The binder covers a largely nonpolar surface of an Mth938-like domain-containing protein from Burkholderiales, made up of a short helix, the loops on either side of it and a neighboring strand.

Target sequence: MDFQSDTAFQHRITAYGPGWIEVDGERQNSSLLLSSKTGILSWPYPRFDTLDEQAFSQLLQYRPQIIVFGSGSQLRFPRPTWIKALIQQQIGVETMDLYAACRTYNILASEGRNTIFAALIESPDTP

Starting design, a 67-residue minibinder: MSKEEVIKKIEELLEEIEKNAESEEEEKLAEQVKTYKEFFIENDIDNPEFFLDQLKQWVRRFRELNQ

A model of the two together, with the target as the first chain:
């Protein structure tokens, strides 16, 4: 999926496809965090089964208003215990598959929300 | 808003989702809302009204953007 916009806001998803997303015109093939305030940040979780509480609790340091979790090619939900710390700090976590998450992130970021997109991007060669 | 009132509102949301679910993804959504209700019941959440509001907003965006 490609889309073009004359109304640029920094740090947005500009395209996506199998095993990749495009941030500000640059293709990304590995899991990442995308901050609407600072851009791409490291998130070294190659598969859903490698996620844990640390994967989510570390996001507190960025003080987002909301987190969009793109769970990869299929809808998979984090355990509530993984996101308890975020909930307690009044940070919403919205889970969707990767493509829906891309669209959701762009909407929230374009509205000026301090948003983190936690994008799980799994290798096509991983079983 | 009391904890009991929030629980009741979550149950109303869950019932509405279950009544109108037409896809596997909406059924999974309903299961997850139930999981969040159980989590809310079992834990002391500092701002119950905010929790409810965020859950409602997530459900709304999910249904609008995952169709």
């Amino acid at each position: 999926m490609d889309f073009q916009s004359d109304t640029a806001f920094q740090h947005r998803i500009t395209a996506y496809g199998p095993g990749w997303i495009e941030v500000d015109g640059e293709r990304q093939n590995s899991s990442l965090l995308l901050s609407s305030k600072t851009g791409i940040l490291s998130w070294p979780y190659p598969r859903f089964d490698t996620l844990d509480e640390q994967a989510f609790s570390q996001l507190l340091q960025y003080r987002p208003q909301i987190i969009v979790f793109g769970s990869g090619s299929q809808l998979r939900f984090p355990r509530p215990t993984w996101i308890k710390a975020l909930i307690q700090q009044q940070i919403g976590v919205e889970t969707m598959d990767l493509y829906a998450a891309c669209r959701t992130y762009n909407i929230l970021a374009s509205e000026g929300r301090n948003t983190i997109f936690a994008a799980l991007i799994e290798s096509p060669d991983t079983p | 808003m009391s904890k009991e009132e929030v629980i009741k509102k979550i149950e109303e949301l869950l019932e509405e989702i279950e009544k109108n679910a037409e896809s596997e993804e909406e059924e999974k959504l309903a299961e997850q809302v139930k999981t969040y209700k159980e989590f809310f019941i079992e834990n002391d959440i500092d701002n119950p009204e905010f929790f409810l509001d965020q859950l409602k907003q997530w459900v709304r965006r999910f249904r609008e953007l995952n169709q």

The binder's second helix lies against the target's Phe77, Pro80 and Ile83, a connecting loop passes Lys84, Gln88 and Gln90, and the third helix follows the strand around Glu94. However plausible they look, all structures and binding effects here are computed, not measured. Each mutant is made from, and compared with, the best design so far, called the incumbent.

## Mutant 1: Y36V/F51H

The Y36V/F51H form of the binder is predicted to grip the target far less tightly. In the starting design, Tyr36 on helix 2 rests against the target's Pro80 and Ile83, and Phe51 on helix 3 meets the target's Ile87. The mutant cannot be placed reliably on the target. Reduced nonpolar coverage is a possible cause, but the two changes cannot be separated.

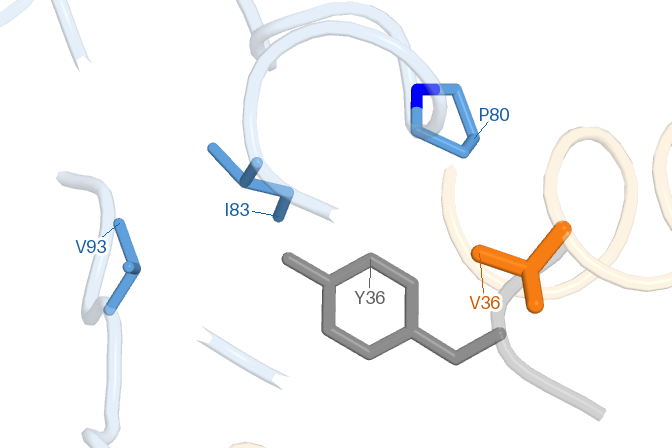
Y36V near the target's Pro80, Ile83 and Val93, with the old side chain in gray, the new one in orange and target residues in blue. In every panel, a dashed line is a polar contact in that particular model; the text counts only contacts that most of the models share.

## Mutant 2: Y36K/Q57N

For Y36K/Q57N, the predicted direction of binding is sharply downward. Lysine replaces the ring that covers the target's Pro80 and Ile83, while asparagine shortens a helix 3 side chain that only grazes the target's Glu94. Again no dependable pose emerges. Position 36 is the likelier cause, since a charged side chain suits a nonpolar patch poorly, although it is not changed alone.

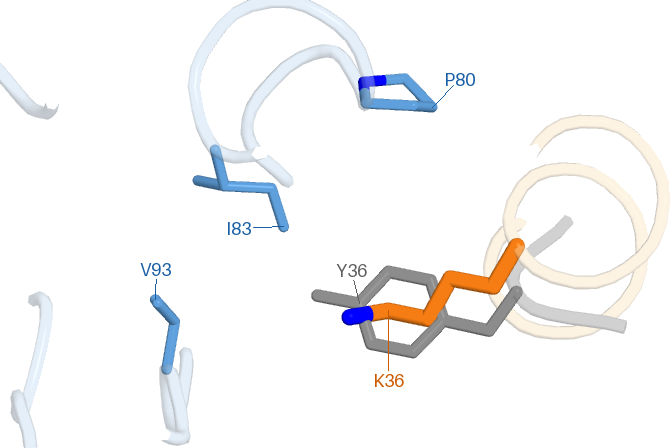
Y36K beside the target's Pro80, Ile83 and Val93.

## Mutant 3: K28R/L65K

With K28R/L65K, the modelled association improves greatly. Leu65, late in helix 3, contacts the target's Thr104 and Ile107 and hydrogen-bonds through its backbone to Arg103; Lys65 instead forms a salt bridge with the target's Asp97. On helix 2, Lys28 brushes the target's Leu75 and Phe77, whereas Arg28 has no lasting partner.

The pose shifts, relieving a like-charge approach between the binder's Glu25 and the target's Asp97. The binder's Leu29 and Tyr36 gain contact with the target's Phe77, and Gln32 bonds to its backbone. Better charge matching may explain the gain, though neither change is isolated. This mutant becomes the incumbent.

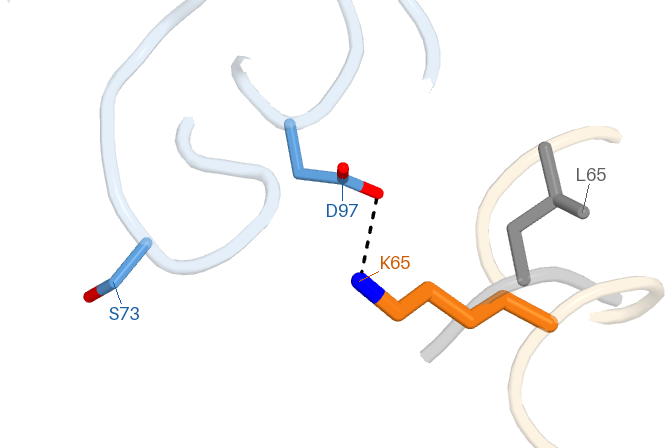
L65K with the target's Ser73 and Asp97, the old binder superimposed on the new pose.

## Mutant 4: R28V/N43H

As a result of R28V/N43H, predicted affinity decreases. Position 28 has no persistent contact either way. In the binder's loop, Asn43 hydrogen-bonds to the target's Lys84, whereas His43 merely leans on it. The binder's Gln32 and Leu55 also lose interactions with the target's Phe77, so the cost cannot be assigned to the Lys84 bond. The incumbent stays.

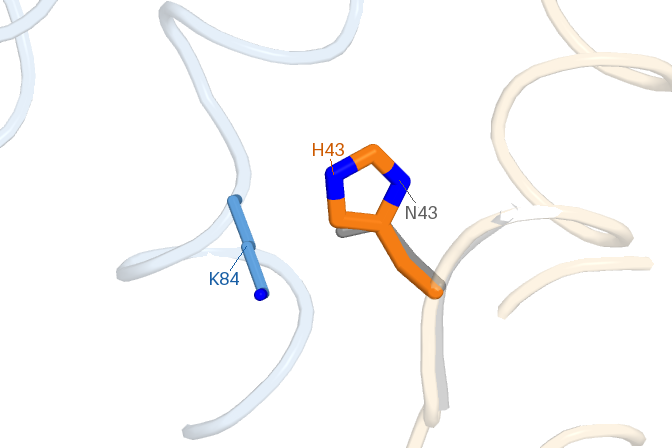
N43H next to the target's Lys84.

## Mutant 5: L55M/R61I

L55M/R61I, compared with the incumbent, is predicted to reduce affinity greatly. On helix 3, Leu55 touches the target's Phe77, which Met55 does not reliably do. Arg61 pairs with the target's Glu94, bonds to the Thr95 backbone and lies against Leu75 and Met96; the short, uncharged Ile61 only skims Thr95. Either loss could contribute, and both changes are dropped.

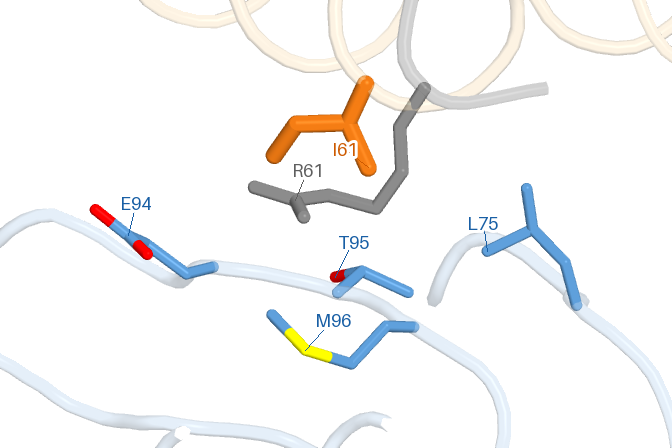
R61I among the target's Leu75, Glu94, Thr95 and Met96.

## Mutant 6: L55W

The L55W form is expected to hold the target much more weakly. Tryptophan gives up leucine's contact with the target's Phe77 and finds no replacement. The binder's Gln32 loses its bond to the Phe77 backbone, and its Tyr36 leaves the target's Phe77 and Pro78. The large ring may disturb how the binder's helices sit together. Leu55 is retained.

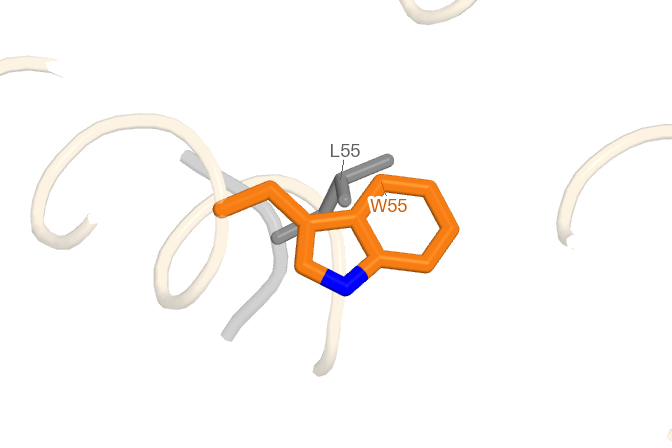
L55W, with the old binder superimposed on the new pose and no target residue near enough to draw.

## Mutant 7: F39P/I45T

Under F39P/I45T, computed binding moves steeply downward. Phe39 on helix 2 spans the target's Pro80, Thr81 and Lys84, but Pro39 reaches only Pro80. In the loop, Thr45 loses the contact that Ile45 makes with the target's Ile87. The binder's Thr35 and Tyr36 also shed contacts, despite gains by Asn47 and Phe51. Both changes remove nonpolar surface, and proline may also distort the helix. Neither is kept.

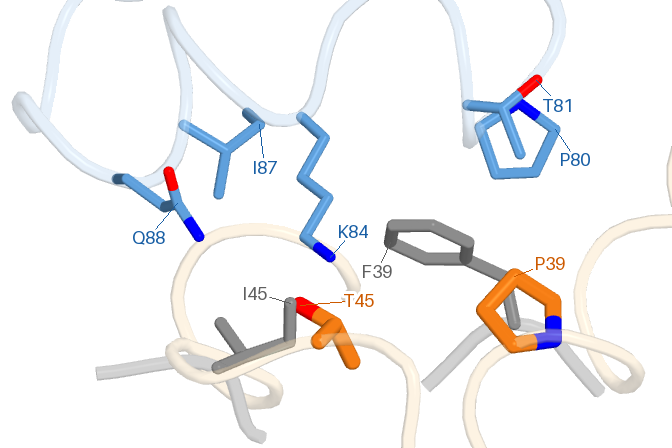
F39P/I45T facing the target's Pro80, Thr81, Lys84, Ile87 and Gln88.

## Mutant 8: Q32F/F51L

With Q32F/F51L, the association seems to deteriorate in the model. Phe32 on helix 2 still meets the target's Phe77, but cannot make glutamine's hydrogen bond to its backbone. Leu51 has only a faint version of Phe51's contact with the target's Ile87. The binder's Phe62 gains contact with the target's Phe77 as Leu29 and Tyr36 lose it. The missing bond is a plausible but unisolated cause, and the incumbent stands.

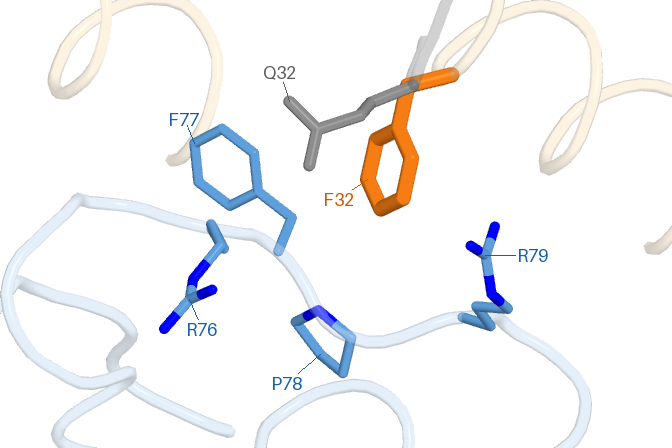
Q32F alongside the target's Arg76, Phe77, Pro78 and Arg79.

## Mutant 9: F50Y

As a result of F50Y, expected affinity falls substantially. Phe50, early in helix 3, lies across the target's Gln90, Ile91 and Gly92. Tyr50 hydrogen-bonds to the backbone of Gln90 and Gly92 but stays nestled only against Gln90, and the binder's Gln54 loses its bond to the target's Val93 backbone. The new bonds apparently do not repay the lost fit and the cost of stripping water from a hydroxyl. Phe50 stays.

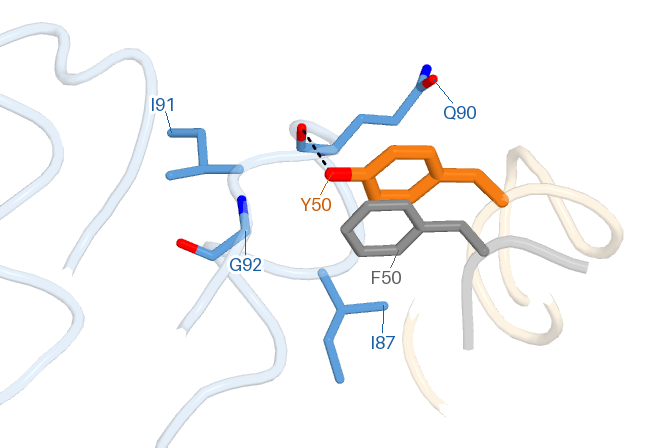
F50Y against the target's Ile87, Gln90, Ile91 and Gly92.

## Mutant 10: F51A

Relative to the incumbent, F51A is predicted to enhance affinity. Phenylalanine presses against the target's Ile87 and alanine scarcely reaches it, but the binder's Gln54 now settles against the target's Val93. Removing the ring may let helix 3 seat better, although the contacts explain the gain only partly. The earlier losses involving position 51 each included a second change. F51A is carried forward.

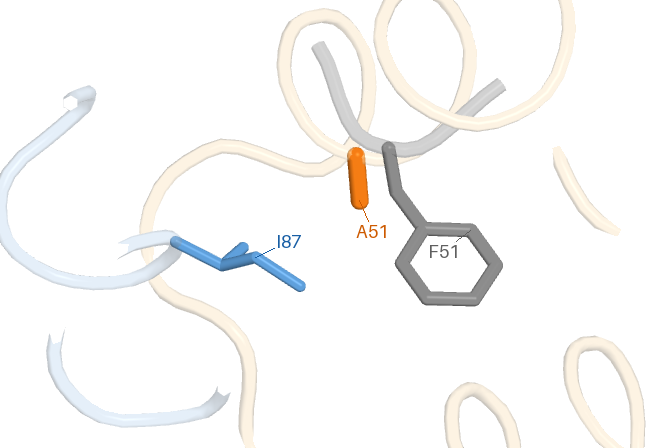
F51A opposite the target's Ile87.

## Mutant 11: D46K/N66Y

The D46K/N66Y form grips the target more tightly in the prediction. In the loop, Lys46 keeps aspartate's backbone hydrogen bond to the target's Gln88 and also lies against that residue. At the end of helix 3, Tyr66 reaches the target's Leu75, where Asn66 has no regular contact.

The binder's Gln32 gains a bond to the target's Pro78 backbone and its Tyr36 reaches Ile87, while its Arg61 leaves Leu75. Both larger side chains extend the covered surface, so either may be responsible. This is the new incumbent.

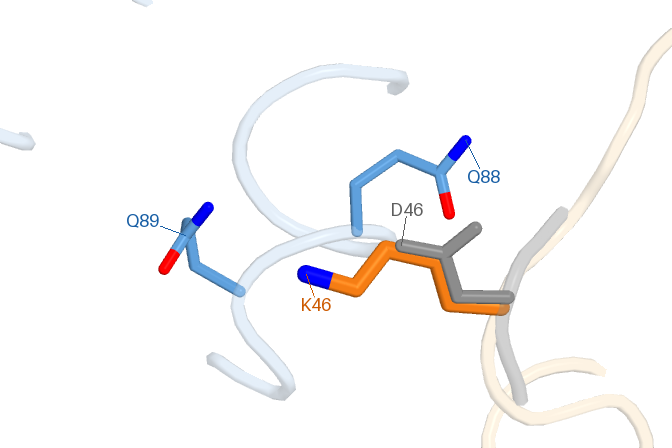
D46K near the target's Gln88 and Gln89.

## Mutant 12: N43S

For N43S, predicted binding moves in neither direction. Asn43 bonds to and rests on the target's Lys84, which the shorter serine hardly touches. The binder's Ile45 gains contact with the target's Gln88. The Lys84 bond therefore looks dispensable, or at least easily offset. Without a gain, the incumbent remains.

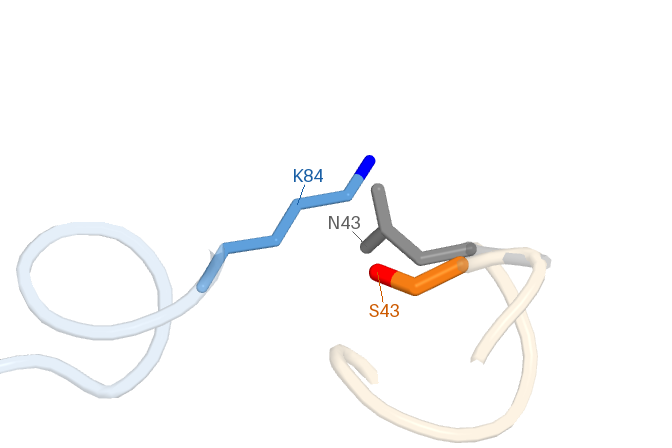
N43S beside the target's Lys84.

## Mutant 13: W58V

With W58V, the computed association weakens. Trp58, midway along helix 3, contacts the target's Phe77, Pro78 and Ile83 and hydrogen-bonds to Thr95 and the Val93 backbone. Valine retains only Phe77. The binder's Gln57 picks up backbone bonds to the target's Val93 and Thr95, perhaps softening the loss, but its Tyr36 and Ile45 leave Ile87. Tryptophan, which offers both bulk and hydrogen bonding, is kept.

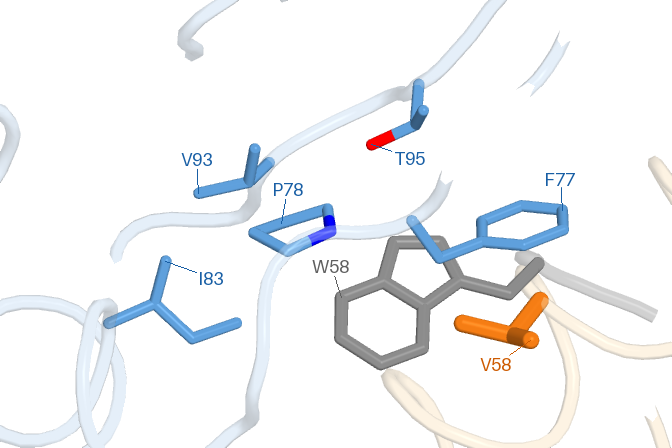
W58V among the target's Phe77, Pro78, Ile83, Val93 and Thr95.

## Mutant 14: R61L

As a result of R61L, modelled affinity decreases. Arginine's salt bridge to the target's Glu94 and its contact with Met96 give way to glancing contacts with Leu75 and Thr95. The binder's Gln54 and Gln57 lose contacts too. Together with mutant 5, this suggests that a branched nonpolar residue cannot replace a long, positive one here. Arg61 stays.

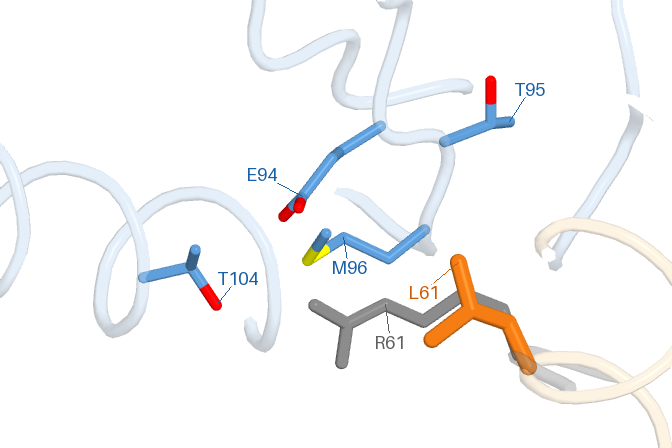
R61L near the target's Glu94, Thr95, Met96 and Thr104.

## Mutant 15: Q32R

Q32R is predicted to reduce affinity relative to the incumbent. Gln32 touches the target's Phe77 and bonds to the Pro78 backbone. Arg32 bonds to the Phe77 backbone instead and extends along Pro78 and Arg79, bringing positive charges together. The binder's Phe50 and Gln54 also lose contacts. Repulsion from the target's Arg79 may outweigh the wider reach, and glutamine is retained.

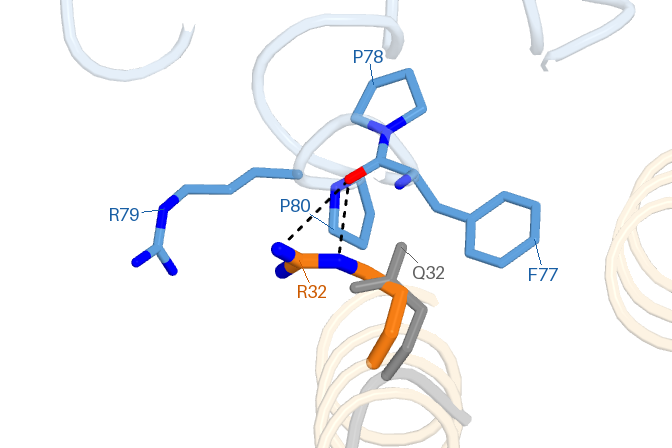
Q32R with the target's Phe77, Pro78, Arg79 and Pro80.

## Mutant 16: K46D/W58F

The K46D/W58F form is predicted to grip far less tightly. Asp46 still touches the target's Gln88 but loses the backbone bond. Phe58 lies against the target's Leu75, Arg76, Phe77 and Thr95, abandoning Pro78, Ile83 and tryptophan's hydrogen bonds. An aromatic ring alone may be insufficient at position 58, though the reversal at position 46 could share the cost. The incumbent stands.

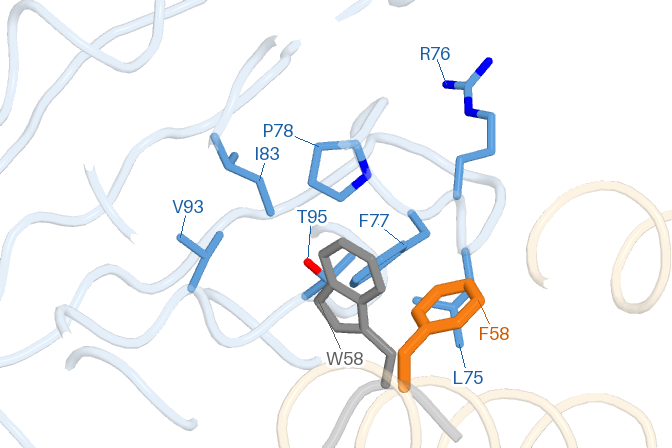
W58F amid the target's Leu75, Arg76, Phe77, Pro78, Ile83, Val93 and Thr95.

## Mutant 17: Y36V

For Y36V alone, the expected direction of binding is strongly downward. Tyr36 bridges the target's Pro80 and Ile87, whereas valine just grazes Pro80. The binder's Phe39 and Ile45 also lose the target's Ile87, suggesting that the tyrosine supports a whole nonpolar cluster. This agrees with mutants 1 and 2, and Tyr36 is kept.

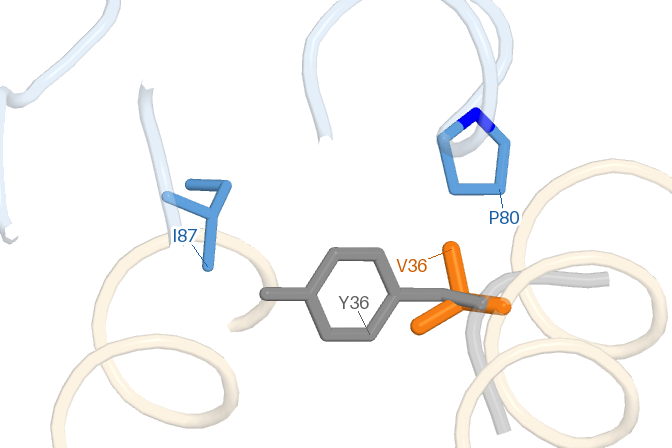
Y36V facing the target's Pro80 and Ile87.

## Mutant 18: F39I

With F39I, the predicted association deteriorates markedly. Isoleucine touches the same target residues as phenylalanine: Pro80, Thr81, Lys84 and Ile87. The binder's Gln32 rearranges its contacts and its Asn43 leaves the target's Lys84, but N43S suggests that the latter costs little. The contacts do not explain so large a loss; a flat ring may simply fit better than a branched chain. The change is dropped.

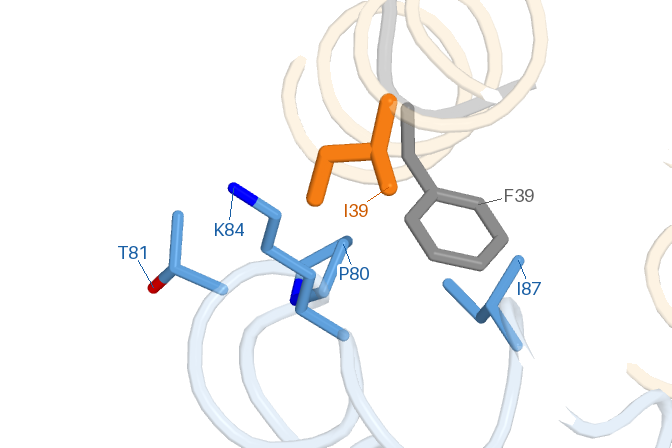
F39I with the target's Pro80, Thr81, Lys84 and Ile87, the old binder superimposed on the new pose.

## Best design and target preferences

The best design is mutant 11, which carries K28R/D46K/F51A/L65K/N66Y. It is predicted to bind far better than the starting design, with a confidently modelled interface.

Final sequence: MSKEEVIKKIEELLEEIEKNAESEEEERLAEQVKTYKEFFIENDIKNPEFALDQLKQWVRRFREKYQ

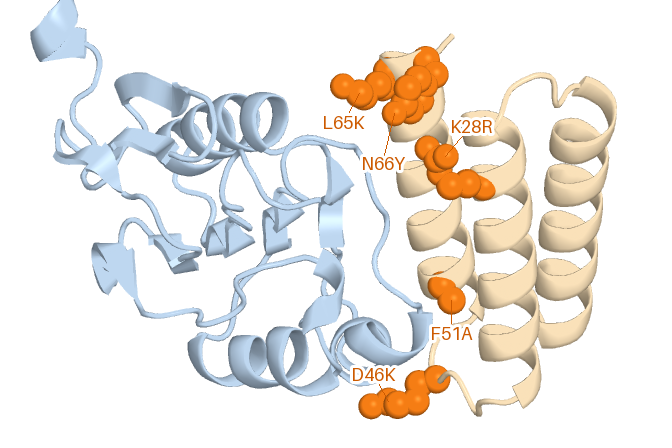
The whole final complex, with the target in pale blue, the binder in pale orange and side chains that differ from the start as orange spheres.

The predictions favor an aromatic core on the binder: Tyr36 and Phe39 over the target's Pro80 and Ile87, Phe50 against the Gln90 to Gly92 loop, and Trp58 between Phe77, Ile83 and the strand. Around this core, they favor neutral, hydrogen-bonding Gln32 near the target's Pro78 backbone and long, positive Arg61 and Lys65 opposite the target's Glu94 and Asp97. Support for Lys65 comes from a paired change, as does that for Lys46 and Tyr66 beside the target's Gln88 and Leu75. Binder position 51 does better with alanine than phenylalanine, position 55 does best with leucine among those tried, and position 43 tolerates serine.

The predictions argue against shrinking the core aromatics, adding a hydroxyl at binder position 50 or bulk at 55, making position 61 nonpolar, and placing positive charge beside the target's Arg79.